Biochemist: The target is a FeoA-like domain protein from Bacteroidota, annotated as part of ferrous iron transport, and the binder is a nanobody.

Target sequence: MSVADAKTIRLSELPTGTRAVIKEHEQTDFKLTLMEMGCIPGEPVWIEMIAPMGDPMAIQIAGYYLSIRKQDAESIWVEVTPNYPNP

Starting nanobody: QVKLEESGGGSVQTGGSLRLTCAASGRTSSIYIMGWFRQAPGKEREFVSGIKLSLGLTGYADSVKGRFTISRDNAKNTVDLQMNSLKPEDTAIYYCAASLSPKFKPRPEAFDYWGQGTQVTVSS

Predicted starting complex, target first:
């Protein structure tokens, strides 16, 4: 049994394939643009692929595959989706 | 008014590459998003790739991820789609599209202007 601890990490720190939800954004010149592309609080997200040099990162968000830079991912806080009681 | 013209279509063997270009003219400053859709015979028009013009953020359908790359040249008002590792299921008419909305949605209904399309045929 585990109590759900909110593990909030930067999207850039999320292991590939691990599911999370968007929590909040740091204030940046590109925050609005990321939200316009579907990165809004509550939206499920995961990293599908990271290019060999660590940049860009391909994330699954809002029903499609978004390519973002590492600095974009560093500005987004996500909550890792814990494994809750089996269905 | 915005006008979109596609070029670069053609025929290629499986595993080959093609590069499509879309040139936008007219009131291009009102465009937030440009993208590519495709329509195969008997199928609905489907999202392929899109680019947010302000920061150059790019998006892809799952079916083309890792094989297609969208890029832009804001000085020339063009958007390219580099298509690598082509498969027969990529055969379709490819359409350039432009959206006047800043919010991206990977559906044809979210796009306001369309090109006439260019045929891409991938043979076995």
């Amino acid at each position: 049994m585990s109590v759900a601890d909110a593990k909030t990490i930067r999207l850039s720190e999320l292991p590939t394939g691990t599911r999370a939800v968007i929590k909040e954004h740091e204030q940046t010149d590109f925050k609005l643009t990321l939200m316009e592309m579907g990165c809004i609080p509550g939206e499920p997200v995961w990293i599908e692929m990271i290019a060999p040099m660590g940049d860009p990162m391909a994330i699954q968000i809002a029903g499609y595959y978004l390519s973002i830079r590492k600095q974009d991912a560093e500005s987004i806080w996500v909550e890792v989706t814990p494994n809750y009681p089996n269905p | 008014q915005v006008k979109l013209e596609e070029s670069g279509g053609g025929s290629v063997q499986t595993g080959g590459s093609l590069r499509l270009t879309c040139a936008a003219s007219g009131r291009t400053s009102s465009i937030y998003i440009m993208g590519w859709f495709r329509q195969a015979p008997g199928k609905e028009r489907e999202f392929v790739s899109g680019i947010k013009l302000s920061l150059g953020l790019t998006g892809y359908a799952d079916s083309v991820k890792g094989r297609f790359t969208i890029s832009r040249d804001n000085a020339k008002n063009t958007v390219d789609l580099q298509m690598n590792s082509l498969k027969p299921e990529d055969t379709a008419i490819y359409y350039c599209a432009a959206s006047l909305s800043p919010k991206f949605k990977p559906r044809p209904e979210a796009f306001d202007y369309w090109g006439q399309g260019t045929q891409v045929t991938v043979s076995s």

What is the site like?

Structural biologist: It combines a helical stretch of the target, including Thr33, Glu36 and Met37, with a strand from Tyr64 to Ile68. Numbering is sequential along each chain, without an antibody scheme. All structures and binding outcomes here are model predictions, not measurements.

Biochemist: Take Phe104Ala, in the binder's CDR3. Phe104 packs on target Met37 and Tyr64, and its backbone hydrogen-bonds to that of target Glu36.

Structural biologist: The substitution is computed to be strongly unfavorable, and no reliable pose emerges. A methyl group probably cannot replace the ring's hydrophobic packing.

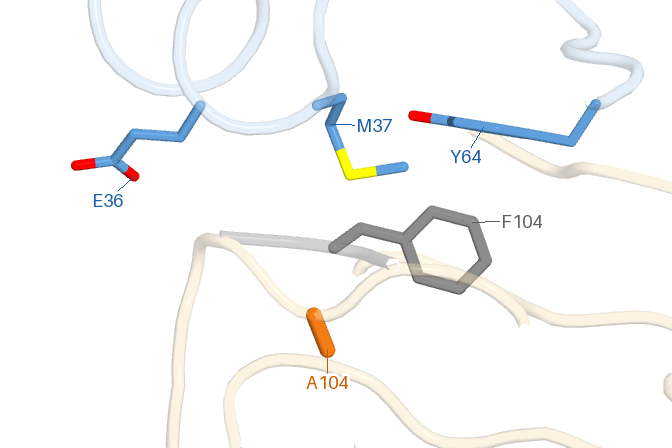
Phe104Ala near target Glu36, Met37 and Tyr64, with the old side chain gray, the new one orange and target residues blue. Throughout, dashed lines are the polar contacts of just the one model drawn; the discussion ignores those that don't recur across predictions.

Biochemist: What about Leu57Ile in CDR2, where the leucine rests on target Thr33?

Structural biologist: That variant is a poorer predicted binder. Isoleucine touches target Met37 and Leu66 instead, so branching nearer the backbone may pull the packing away from Thr33.

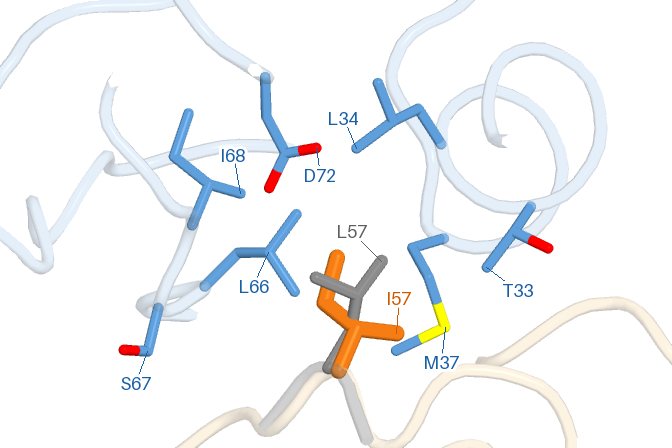
Leu57Ile with target Thr33, Met37 and Leu66.

Biochemist: And Thr58Ser with Phe104Trp? Thr58, in CDR2, pairs its backbone with target Ser67, while Phe104 lies on target Met37 and Tyr64.

Structural biologist: Together they are computed to be very unfavorable, leaving the placement uncertain. Tryptophan may be too bulky, but the serine could also contribute.

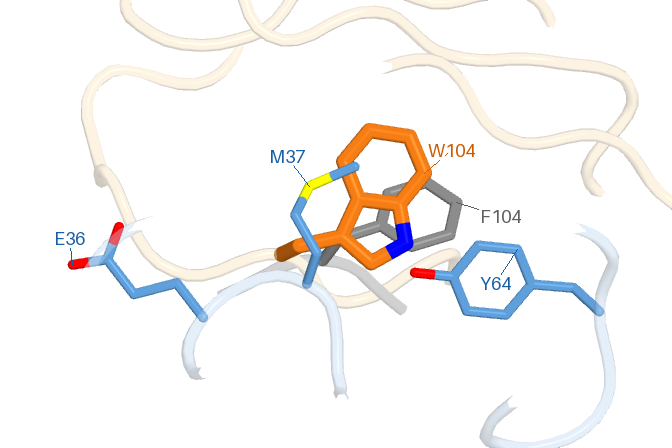
Phe104Trp with target Glu36, Met37 and Tyr64.

Biochemist: Pro102Lys changes a CDR3 residue that only grazes target Glu36.

Structural biologist: This is a better predicted binder and becomes the parent sequence. Lysine also just brushes Glu36, while binder framework Lys65 gains packing on target Glu48. Positive charge near an acid, or a freer loop, might help; the contacts don't settle it.

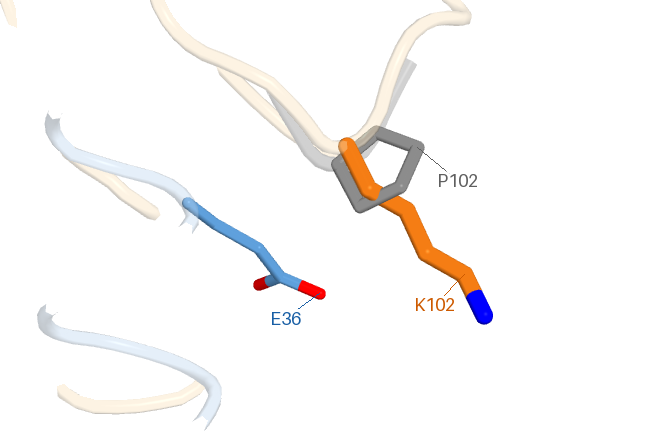
Pro102Lys with target Glu36.

Biochemist: How does Leu57Trp fare, replacing the leucine on target Thr33?

Structural biologist: It is a far poorer predicted binder, although tryptophan reaches target Thr33, Leu34, Met37, Leu66, Ile68 and Asp72. Perhaps the double ring fits awkwardly; touching more residues need not mean fitting better.

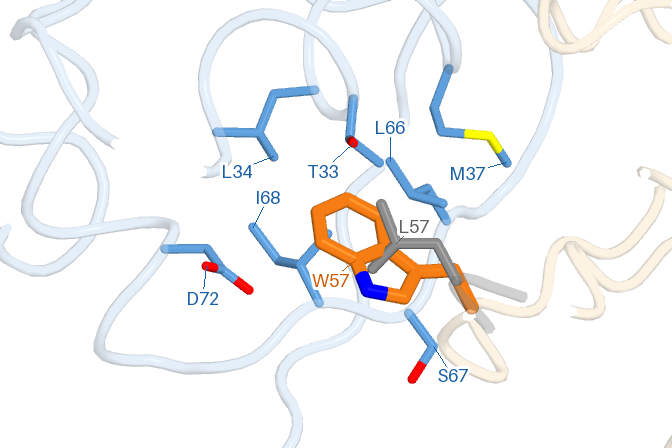
Leu57Trp with target Thr33, Leu34, Met37, Leu66, Ile68 and Asp72.

Biochemist: And Leu57Pro, at that same contact with target Thr33?

Structural biologist: The computed effect is sharply unfavorable. Proline shifts to target Met37 and Leu66, and binder Lys52 gains packing on target Glu36. However, binder Asp62 loses a hydrogen bond to target Tyr65, and binder Lys65 its packing on target Glu48. Proline may distort the neighboring backbone.

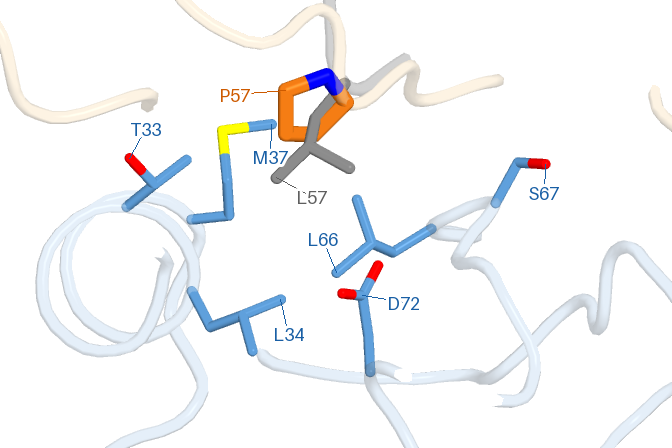
Leu57Pro with target Thr33, Met37 and Leu66.

Biochemist: Leu57Gly removes the side chain lying against target Thr33.

Structural biologist: That gives a much poorer predicted binder, with no dependable pose. Glycine presumably sacrifices packing and loosens the loop.

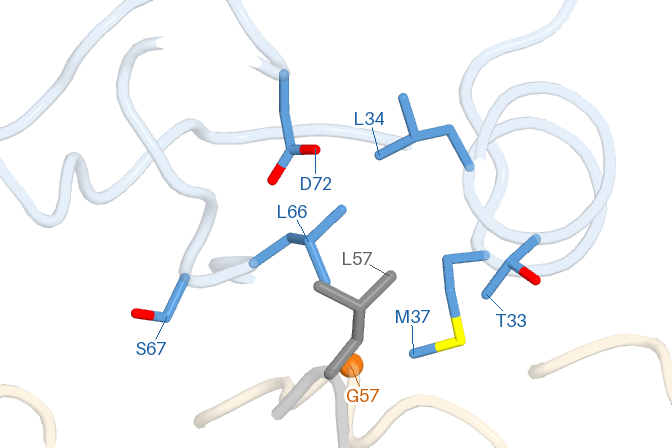
Leu57Gly laid onto the parent's pose, with target Thr33, Leu34 and Met37.

Biochemist: Consider Ile31Thr with Lys52Gln. Ile31, in CDR1, has no consistent target contact. Lys52, in CDR2, packs on target Thr33 and Met37 and forms a salt bridge with Glu36.

Structural biologist: The pair is computed to be unfavorable. Thr31 likewise makes no lasting contact, and binder Lys102 now packs on target Glu36. Gln52 keeps the packing but loses the salt bridge, a plausible cause, though neither substitution appears alone.

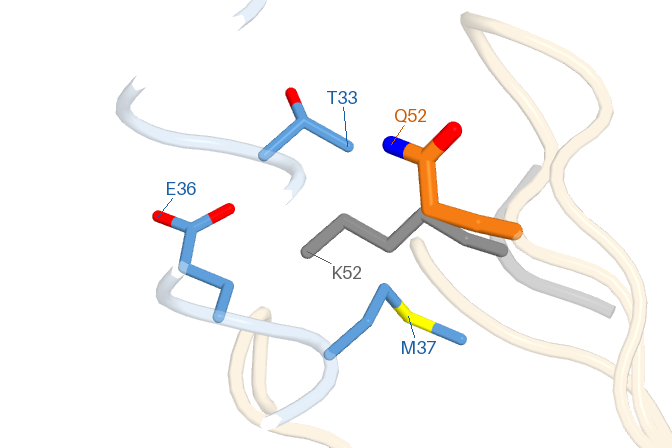
Lys52Gln with target Thr33, Glu36 and Met37.

Biochemist: What of Thr58Gln, at the backbone hydrogen bond to target Ser67?

Structural biologist: It is computed to be favorable and joins Lys102 in the parent sequence. Glutamine keeps the same backbone bond, so the contacts leave the gain unexplained.

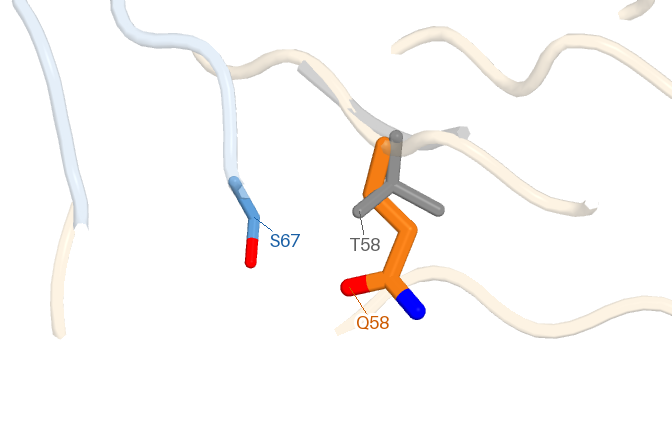
Thr58Gln with target Ser67.

Biochemist: Take Leu55Phe with Phe104Tyr. Leu55, in CDR2, touches target Phe30 and Thr33; Phe104 covers target Met37 and Tyr64.

Structural biologist: The result is a far poorer predicted binder that lacks a convincing pose. A larger ring at 55 or a hydroxyl at 104 could each disturb hydrophobic packing.

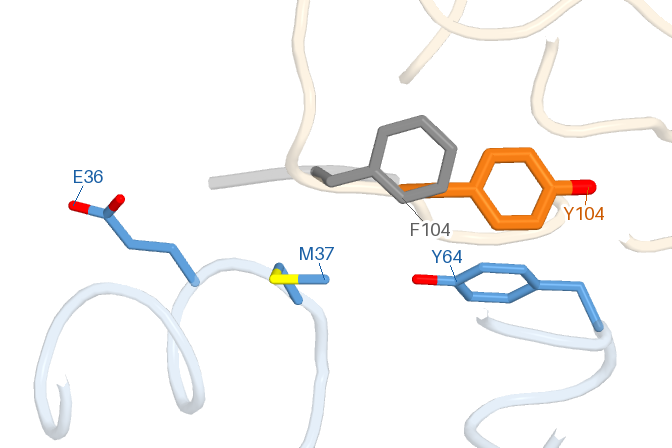
Phe104Tyr with target Glu36, Met37 and Tyr64.

Biochemist: And Leu57Glu? In this parent sequence, the leucine contacts both target Thr33 and Met37.

Structural biologist: Glutamate is computed to be highly unfavorable, and the complex is not reliably placed. It would probably bury a negative charge in a largely hydrophobic patch near target Asp72.

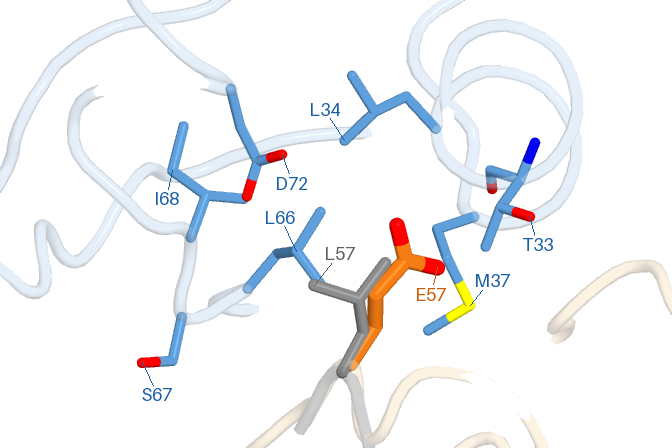
Leu57Glu laid onto the parent's pose, with target Thr33, Met37 and Asp72.

Biochemist: Leu57Pro with Phe104Tyr changes the residue on target Thr33 and Met37, and the one on target Met37 and Tyr64.

Structural biologist: This is a much poorer predicted binder, again without a trustworthy pose. Proline alone is already costly in an earlier parent sequence, so this says little about tyrosine.

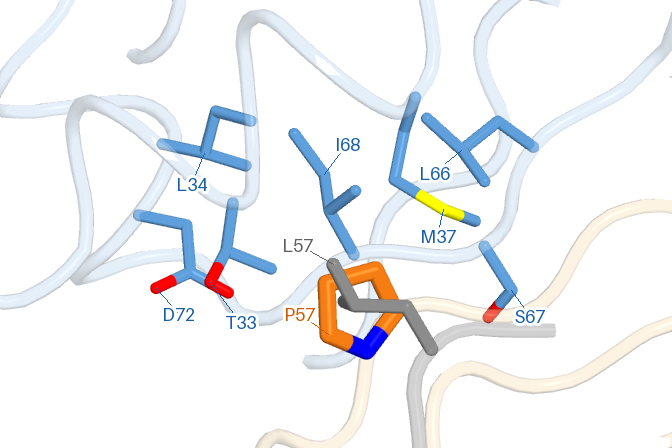
Leu57Pro with target Thr33, Met37 and Leu66.

Biochemist: What does Phe104Val do in place of the ring on target Met37 and Tyr64?

Structural biologist: It is computed to be strongly unfavorable, with no settled binding mode. Valine is hydrophobic but probably too short to span those residues.

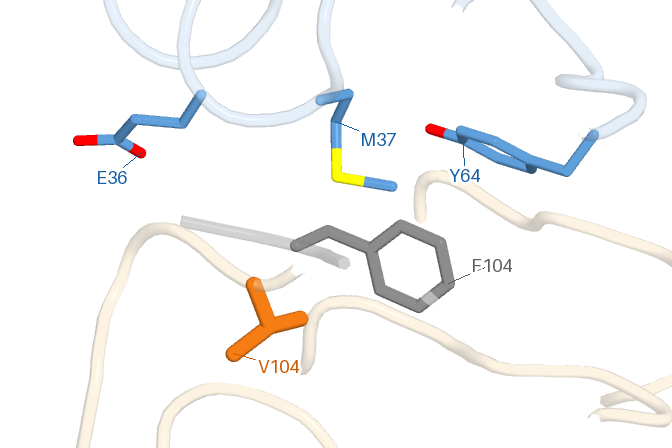
Phe104Val laid onto the parent's pose, with target Glu36, Met37 and Tyr64.

Biochemist: And Leu55Phe alone, where leucine meets target Phe30 and Thr33?

Structural biologist: It makes a poorer predicted binder. Phenylalanine keeps both contacts, perhaps with a less comfortable fit. The loss is smaller than when Phe104Tyr accompanies it, suggesting that tyrosine adds its own cost.

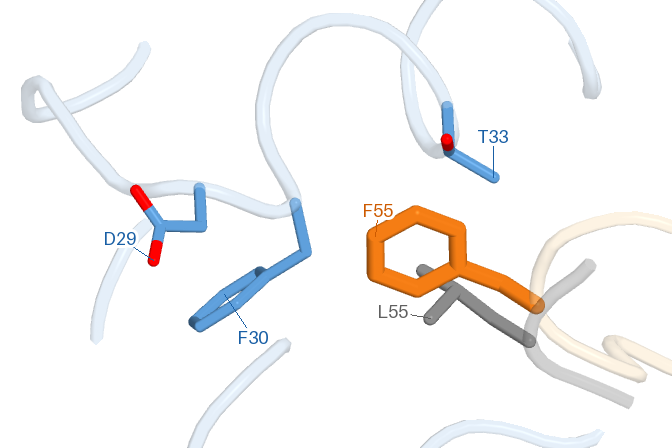
Leu55Phe with target Asp29, Phe30 and Thr33.

Biochemist: Phe104Ile puts a branched chain where the ring meets target Met37 and Tyr64.

Structural biologist: The variant is a far poorer predicted binder, and its position is unresolved. Hydrophobicity alone seems insufficient; phenylalanine's flat shape likely matters.

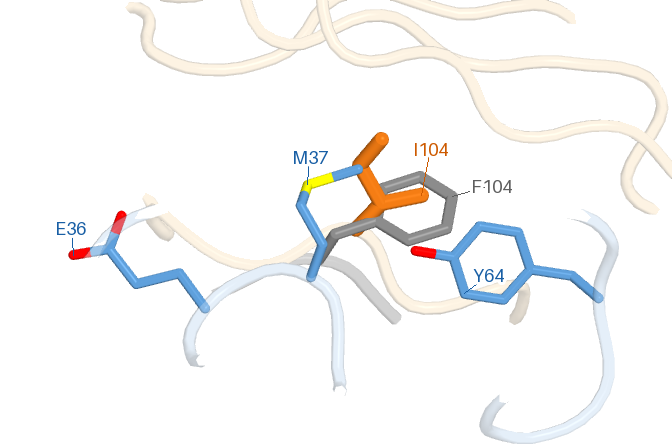
Phe104Ile laid onto the parent's pose, with target Glu36, Met37 and Tyr64.

Biochemist: How about Leu57Tyr with Lys103Tyr? Leu57 sits on target Thr33 and Met37, and Lys103, in CDR3, hardly reaches target Glu36.

Structural biologist: The combination is computed to be favorable, and both enter the parent sequence. Tyr57 packs on target Thr33, Leu34, Met37, Ile68 and Asp72 and hydrogen-bonds to Asp72, while Tyr103 packs on target Glu36. A single ring with a hydroxyl may suit this patch better than tryptophan does, but the credit cannot be divided between the tyrosines.

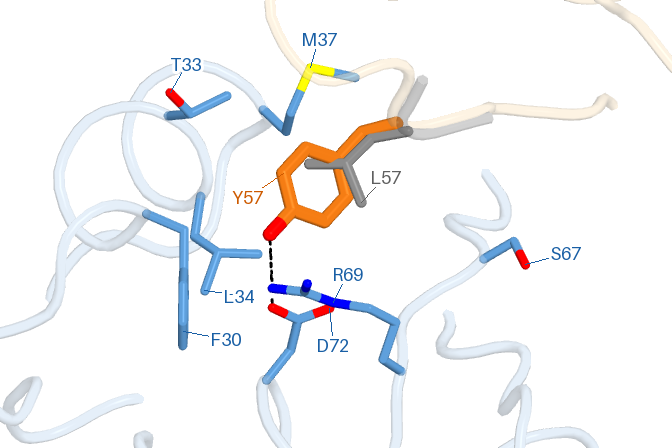
Leu57Tyr with target Thr33, Leu34, Met37 and Asp72.

Biochemist: And Leu55Val, shortening the side chain on target Phe30 and Thr33?

Structural biologist: That is computed to be very unfavorable. Valine retains Thr33 but loses Phe30, and binder Tyr57 loses its packing on target Ile68. Leucine's reach probably helps seat the loop.

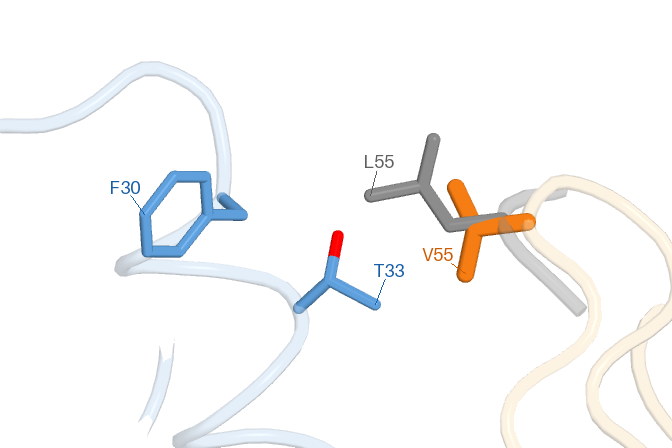
Leu55Val with target Phe30 and Thr33.

Biochemist: Which design is best overall?

Structural biologist: The one carrying Leu57Tyr, Thr58Gln, Pro102Lys and Lys103Tyr. It is a far better predicted binder than the start, with a confidently modelled interface.

Its sequence: QVKLEESGGGSVQTGGSLRLTCAASGRTSSIYIMGWFRQAPGKEREFVSGIKLSLGYQGYADSVKGRFTISRDNAKNTVDLQMNSLKPEDTAIYYCAASLSKYFKPRPEAFDYWGQGTQVTVSS

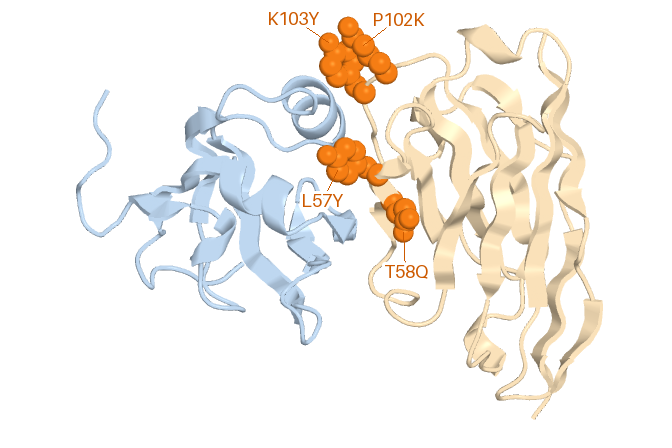
The final complex, with the target pale blue, the binder pale orange and side chains that differ from the start as orange spheres.

Biochemist: So what does this target want from a binder?

Structural biologist: The predictions favor hydrophobic side chains of particular shapes: Phe104 on target Met37 and Tyr64, and Leu55 on target Phe30 and Thr33. They favor Tyr57 reaching target Asp72 together with Tyr103 against target Glu36, lysine at binder 102, and probably Lys52 for its salt bridge to Glu36.

Along the target's strand, binder Gln58 and Tyr60 make backbone hydrogen bonds to Ser67 and Tyr65. Binder Pro106 packs on target Tyr64, and binder Asp62 and Lys65 meet target Tyr65, though no variant changes these three or Tyr60.

The predictions argue against small or branched residues at binder 104, and less directly against tyrosine or tryptophan there. They also disfavor valine or phenylalanine at binder 55, and glycine, proline, glutamate, tryptophan or, less severely, isoleucine at binder 57.